# Tuning a minibinder against a Pontibacillus competence protein

The target is a competence protein from Pontibacillus, or possibly one domain of it. Its site is a mostly helical surface of aromatic, polar and charged side chains, bordered by loops.

Target sequence: MNKNNEILTLEKDIVTPSTMVLAPYHHEWYQATIIDRYAGEIYSEETTSKIIESSCLHWSSAPEGIRRAMRFQLGFHKKSPLAIQPELDLFGFPTISPEQFGCYWIFPRHVWKKGGDKNRSYIIFRNQVRMEFPISYYVLNKQYQRTCEIYFKYKMAIAEQ

Starting minibinder, 73 residues: MEDEKKFFKAVKKAAKYFFKKYGLFSLDLFKEGVKVLIKRLNGNGNKKRKKFFKELKKELEELFDEVKKEEEE

Modelled complex:
């Protein structure tokens, strides 16, 4: 019982291949909601930014995890997409600067349809869940495309080895 | 035109490689990434580059259909 709780706590607040969105959550104790394809909504006391940083450290060997966490920090103001663990197709992008509380992280492998207008955007995920985002469709689509380009370049580099 | 043919060959090889490999691979993300890269390389393209882009998109769709058909078997 206690050991199982400790194991769950150690993997707590880590993104996985089934993570669809990290959403900010305005609450007394919780700061984020992890939207998972199978488990649904999982509440976290960590910010979306901290969850991403922890995930970078978790999924790689110590040197690579540190490099990816540093890369995340360096891209903080640029809204840079991130390859958290490329071998698991764990690629994500922020909706706004990750230093802001209102930042969502979206994992494009789960995206089926997207759209919106100059004020709001939405995604329909492959499991039919629909979410709206407080950014324009232009911004959402630009971030999605940036992430796809990184995904393509990574796969091409591996295939050409 | 030789560089473009070499690019097509490399993209097809990569897609087939990852499709057959055990593990995660998203054809939708890969396809979109190729389209984004081609659009940027096209720059402020002319009509010849638009035709090339249209032909590449068609070949990618055919490749994706071929790969998907093999997966179902």
């Amino acid at each position: 019982m206690n050991k199982n709780n400790e194991i769950l706590t150690l993997e707590k607040d880590i993104v996985t291949p089934s993570t669809m969105v990290l959403a900010p959550y305005h609450h007394e104790w919780y700061q984020a909601t992890i939207i998972d394809r199978y488990a649904g909504e999982i509440y976290s006391e960590e910010t979306t930014s901290k969850i991403i940083e922890s995930s970078c450290l978790h999924w790689s060997s110590a040197p690579e995890g540190i490099r990816r966490a540093m890369r995340f920090q360096l891209g903080f103001h640029k809204k840079s997409p991130l390859a958290i663990q490329p071998e698991l197709d764990l690629f994500g992008f922020p909706t706004i600067s990750p230093e802001q509380f209102g930042c969502y992280w979206i994992f494009p492998r789960h995206v089926w349809k997207k759209g919106g207008d100059k004020n709001r955007s939405y995604i329909i995920f492959r499991n039919q869940v629909r979410m709206e985002f407080p950014i324009s469709y232009y911004v959402l689509n630009k971030q999605y495309q940036r992430t796809c380009e990184i995904y393509f370049k990574y796969k091409m580099a591996i295939a050409e080895q | 035109m030789e560089d473009e043919k070499k690019f097509f060959k490399a993209v097809k090889k990569a897609a087939k490689y990852f499709f057959k490999k055990y593990g995660l691979f998203s054809l939708d993300l890969f396809k979109e990434g190729v389209k984004v890269l081609i659009k940027r390389l096209n720059g402020n393209g002319n009509k010849k580059r638009k035709k090339f882009f249209k032909e590449l998109k068609k070949e990618l769709e055919e490749l994706f259909d071929e790969v998907k058909k093999e997966e179902e078997e």

The binder meets the site with two helices. Swaps are always in the binder, and the residues they touch are the target's. Each round is compared with the working design, the best so far. All structures and changes in binding are computed predictions, unconfirmed by measurement.

## Round 1: F25D

Q: The binder's F25, in helix 2, rests against target K155 and hydrogen-bonds to D89 through its backbone. What does aspartate do here?

A: The design ranks lower. D25 forms salt bridges with target R37 and R126, but these may not repay the lost K155 packing and the rearranged hydrogen bonds of binder S26.

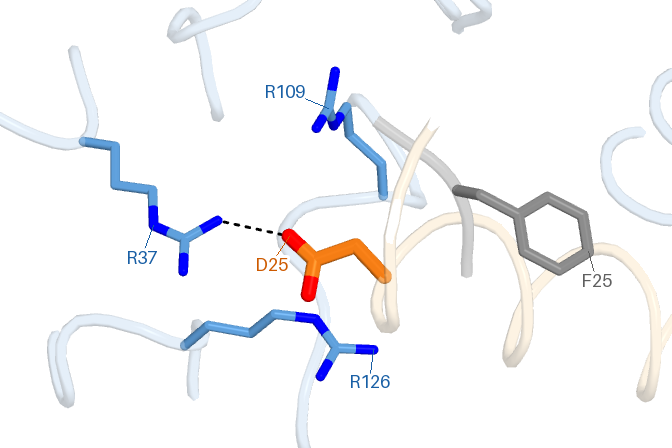
F25D near target R37, R109 and R126, with the old binder overlaid on the new pose (old side chain gray, new orange, target blue). Each close-up shows one of several predicted models, with close polar atoms joined by dashes; only those that persist from model to model count as bonds in the text.

## Round 2: E32A

Q: On helix 2, E32 lies against target Y144 and C148 and hydrogen-bonds to Q145. What happens with alanine?

A: The predicted effect is strongly negative, and the binder can no longer be placed reliably. A methyl group probably cannot replace glutamate's reach and hydrogen bond.

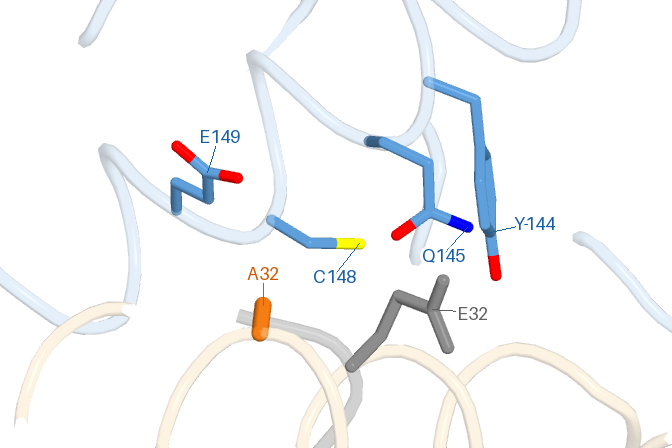
E32A beside target Y144, Q145, C148 and E149.

## Round 3: L37Y

Q: Farther along helix 2, the binder's L37 touches target F152. How does tyrosine fare?

A: It ranks higher and joins the working design. Y37 keeps F152 and adds E149 and K153, while binder R40 settles against E149. A ring with a polar tip plausibly suits this aromatic patch flanked by charges.

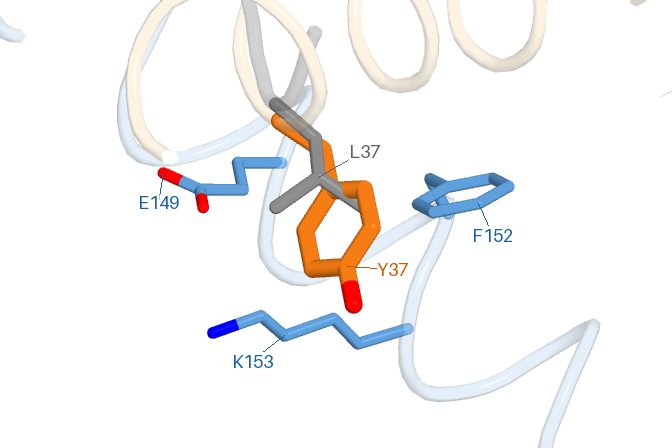
L37Y with target E149, F152 and K153.

## Round 4: V11M and Y37F

Q: V11, in helix 1, touches target F152 and M156, while binder Y37 spans E149, F152 and K153. What follows from methionine and phenylalanine?

A: The pair ranks lower. M11 keeps the same partners, but F37 loses E149, and binder R40 stops packing there. The missing hydroxyl may be responsible, though neither swap is tested alone.

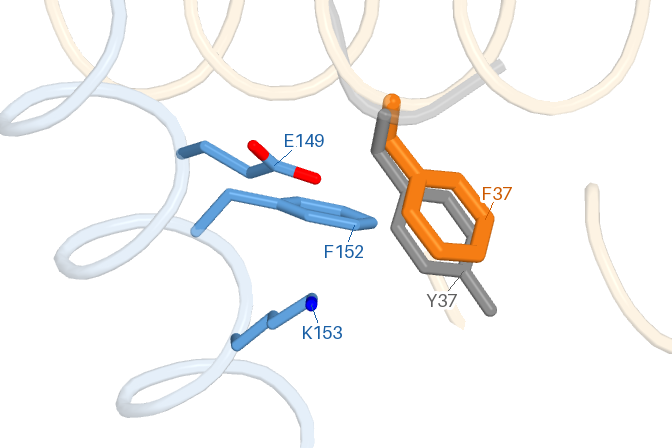
Y37F with target E149, F152 and K153.

## Round 5: L29M

Q: L29, in helix 2, nestles among target P108, R109, Y144, C148 and Y151. How does methionine compare?

A: The ranking is about unchanged, so leucine stays. M29 keeps all these neighbours except Y144, suggesting that the pocket accepts either hydrophobic chain.

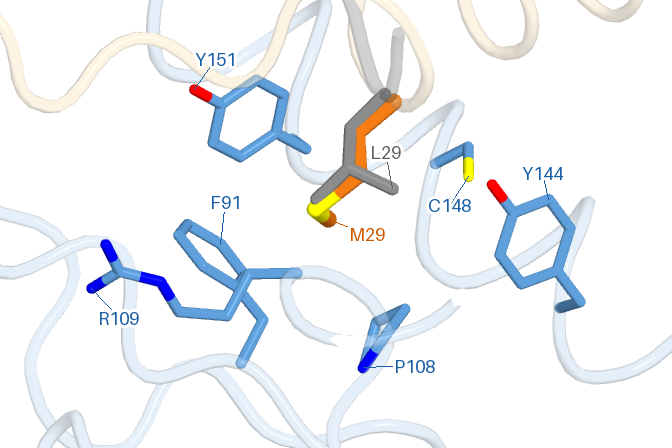
L29M among target F91, P108, R109, Y144, C148 and Y151.

## Round 6: F30Y

Q: Next door, the binder's F30 presses against target Y151, F152 and K155. What does tyrosine's added hydroxyl do?

A: The predicted effect is negative. Y30 loses Y151, and binder Y17 loses A159. The hydroxyl may make the ring harder to seat in this design.

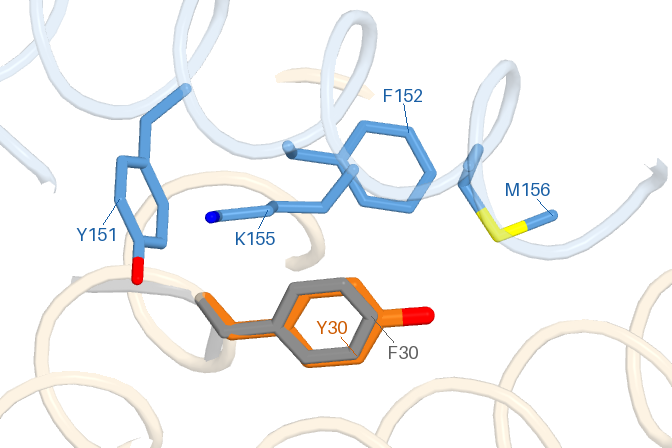
F30Y against target Y151, F152, K155 and M156.

## Round 7: D28E, F30Y and V36S

Q: Along helix 2, D28 forms a salt bridge with target R126, F30 meets Y151, F152 and K155, and V36 touches Q145 and E149. What if all three change?

A: The result is roughly neutral, and none is kept. E28 retains the bridge, Y30 holds phenylalanine's partners plus M156, and S36 hydrogen-bonds to E149, while binder E32 loses its bond to Q145. The accompanying swaps may offset the cost of F30Y.

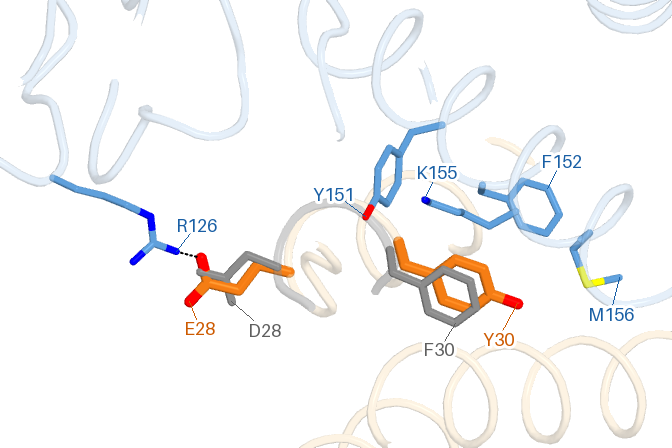
F30Y and D28E with target R126, Y151, F152, K155 and M156.

## Round 8: F18Y and L29E

Q: F18, in helix 1, contacts target K155, I158 and A159, and L29 fills the pocket by P108 and Y151. How do tyrosine and glutamate fare?

A: This variant ranks lower. Y18 hydrogen-bonds to the K155 backbone but loses I158, and E29 loses Y144. Burying a charge in a largely hydrophobic pocket is a plausible cost, though F18Y may contribute.

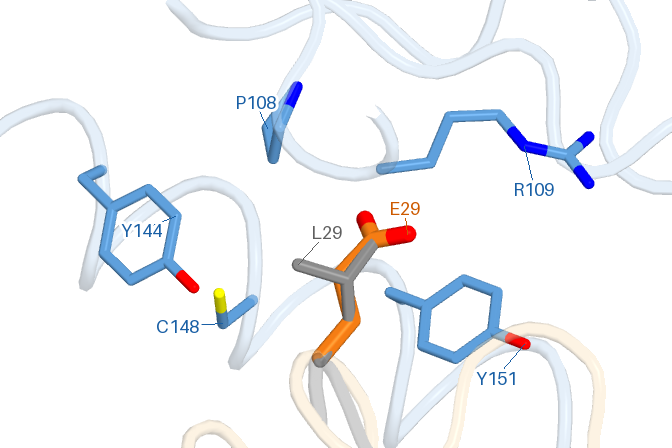
L29E among target P108, R109, Y144, C148 and Y151.

## Round 9: A10L and L29M

Q: A10, in helix 1, only grazes target M156, while L29 sits by P108, Y144 and Y151. What comes of leucine and methionine?

A: The ranking hardly moves, and neither is adopted. L10 still only brushes M156, and M29 again gives up Y144, so the larger chains seem to add little useful packing.

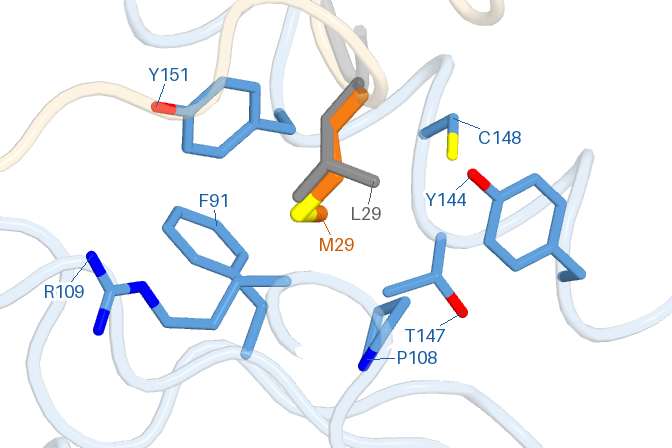
L29M with target F91, P108, R109, Y144, T147, C148 and Y151.

## Round 10: F30M and R40Y

Q: In helix 2, F30 lies against target Y151, F152 and K155, and R40 forms a salt bridge with E149. What do methionine and tyrosine bring?

A: The design ranks far lower, with no dependable binding arrangement. Removing an aromatic ring and a charge pair together probably costs too much, but their shares cannot be separated.

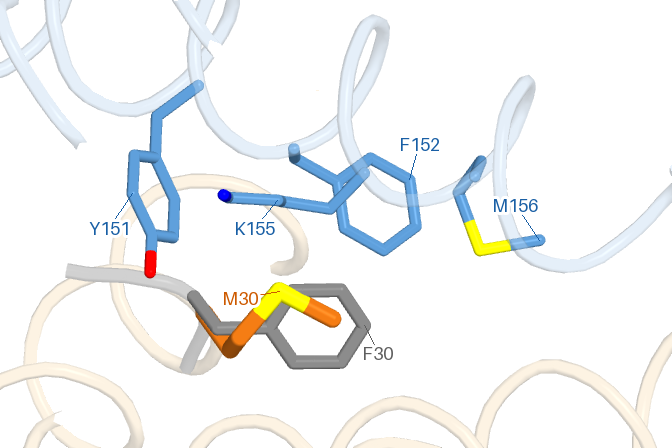
F30M beside target Y151, F152, K155 and M156.

## Round 11: F18I and V36T

Q: The binder's F18 touches target K155, I158 and A159, and V36 touches Q145 and E149. What about isoleucine and threonine?

A: The predicted effect is positive, and both enter the working design. I18 keeps only K155, while T36 retains valine's partners. Binder K21 gains a salt bridge to target E87, and binder Y22 bonds to the E87 backbone and touches D89. This new hold on the loop may outweigh the packing lost elsewhere, though neither swap can be credited alone.

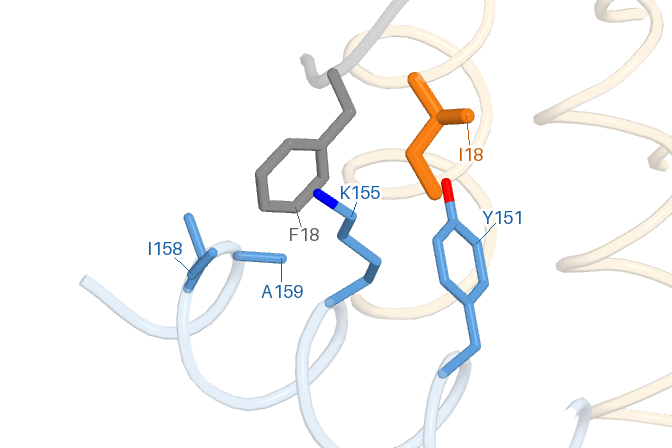
F18I near target Y151, K155, I158 and A159.

## Round 12: A14V, L29M and V34T

Q: A14, in helix 1, skims target K155, M156 and A159. In helix 2, L29 meets P108, R109, C148 and Y151, and V34 touches F152. How does the triple swap compare?

A: It ranks higher, and all three carry forward. V14 rests against K155 and M156, while M29 and T34 keep the earlier partners. Binder I18 also gains Y151, and F25 gains R109. Closer packing by helix 1 may explain the gain, but no variant isolates it.

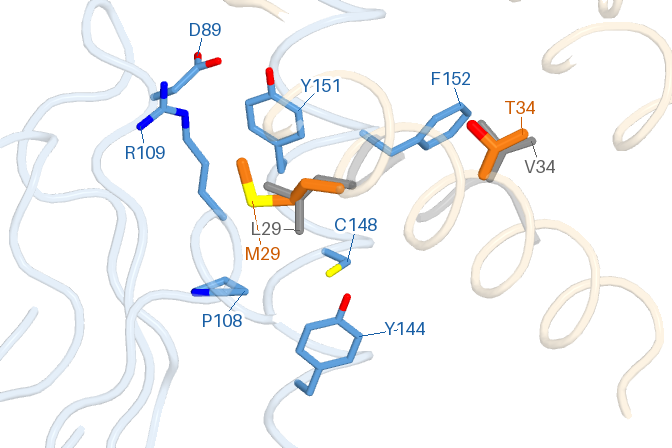
L29M and V34T with target P108, R109, C148, Y151 and F152.

## Round 13: D28T and E32L

Q: The binder's D28 pairs with target R126, and E32 contacts Y144, Q145 and C148. What happens when both acids become neutral?

A: The predicted effect is strongly negative, and the binder docks differently. T28 moves to Y144 and C148, and L32 to C148, E149 and F152. The acids' polar contacts probably help align helix 2.

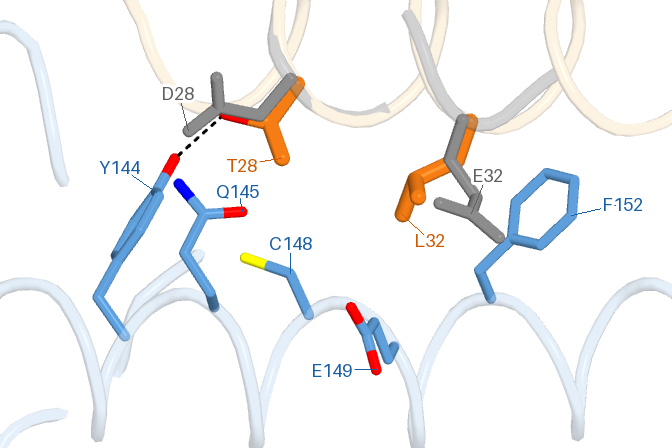
E32L and D28T near target Y144, Q145, C148, E149 and F152, with the old binder overlaid on the new pose.

## Round 14: A10L, M29L and T36S

Q: The binder's A10 brushes target M156, M29 occupies the pocket by P108 and Y151, and T36 touches Q145 and E149. Where does this combination land?

A: It ranks about level, so the working design stands. L10 reaches M156 and E160, L29 keeps the pocket contacts, and S36 trades packing for a hydrogen bond to E149. Binder I18 loses Y151, so gains and losses may cancel.

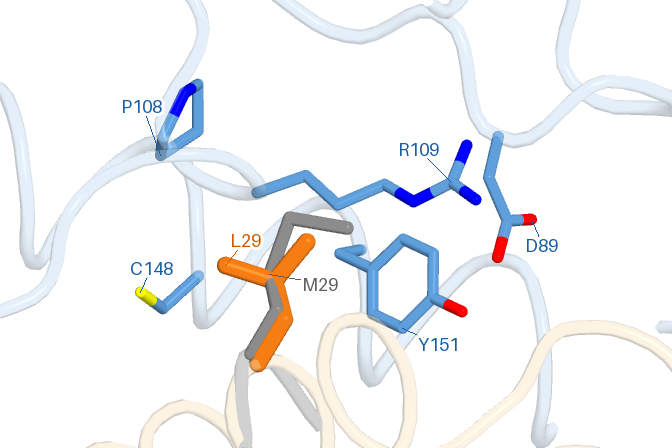
M29L among target D89, P108, R109, C148 and Y151.

## Round 15: F25D

Q: The binder's F25 now lies against the target's R37, R109 and R126. What does aspartate do in this setting?

A: The predicted effect is about neutral, and phenylalanine stays. D25 forms salt bridges with target R37 and R126 and still touches R109. Unlike in round 1, it has no K155 contact to lose and leaves binder S26's bonds intact, which may explain the even trade.

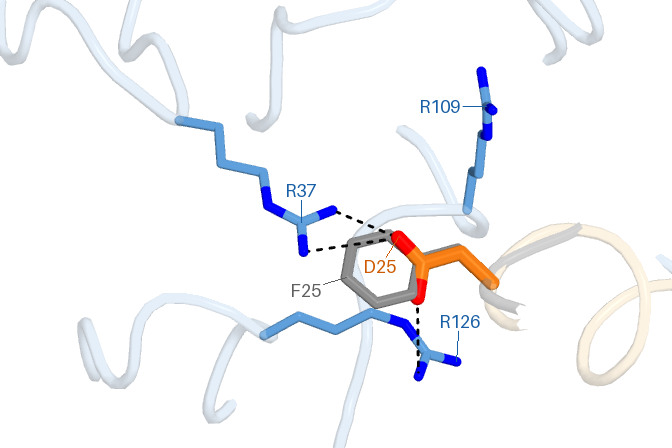
F25D with target R37, R109 and R126.

## Round 16: F7L, F30I and E32I

Q: F7, in helix 1, touches target F152. Binder F30 meets Y151, F152, K155 and M156, and E32 contacts Y144, Q145 and C148. How do three aliphatic replacements fare?

A: Together they rank far lower. L7 makes no lasting contact, I30 loses M156, and I32 keeps its neighbours but cannot hydrogen-bond to Q145. Helix 1 loses other contacts too. Both the missing rings and the missing bond may matter.

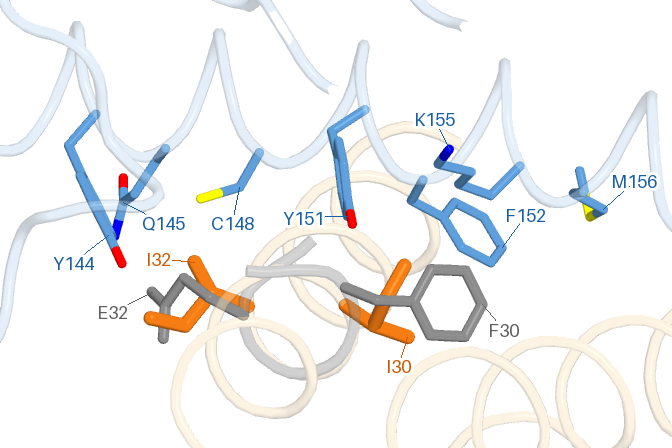
F30I and E32I with target Y144, Q145, C148, Y151, F152, K155 and M156.

## The resulting design

The best design comes from round 12 and ranks far higher than the start. It carries A14V, F18I, L29M, V34T, V36T and L37Y.

Final sequence: MEDEKKFFKAVKKVAKYIFKKYGLFSLDMFKEGTKTYIKRLNGNGNKKRKKFFKELKKELEELFDEVKKEEEE

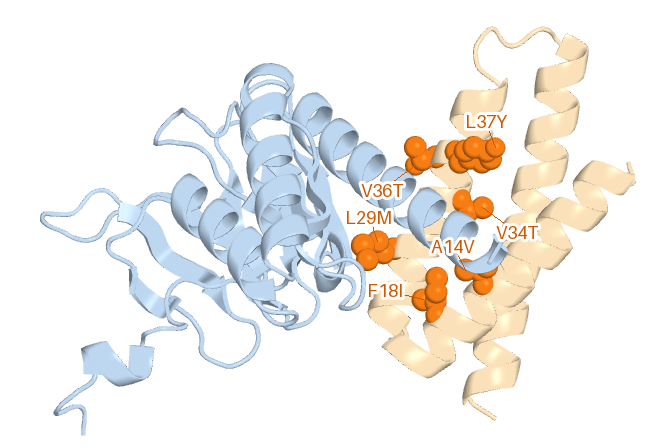
The final complex, with the target pale blue, the binder pale orange and side chains that differ from the start as orange spheres.

## What this target wants

The predictions favor an interface built around binder helix 2. They prefer glutamate at 32, bonded to target Q145, and phenylalanine at 30, against Y151 and F152. Tyrosine suits binder position 37, where it spans E149, F152 and K153. Position 29 takes leucine or methionine, and 36 tolerates small polar chains. Binder D28 and R40 supply salt bridges to target R126 and E149, although neither is tested alone.

On helix 1, the favored design keeps F7 and V11 against target F152 and M156, places the branched V14 and I18 against K155, and reaches the E87 loop with Y22.

Above all, the predictions argue against a nonpolar residue at 32, since every variant with one ranks far lower. Combined swaps also caution against removing the ring at 30 or putting an acid at 29. Extra salt bridges are no guarantee either: aspartate at 25 makes them in both settings without improving predicted binding.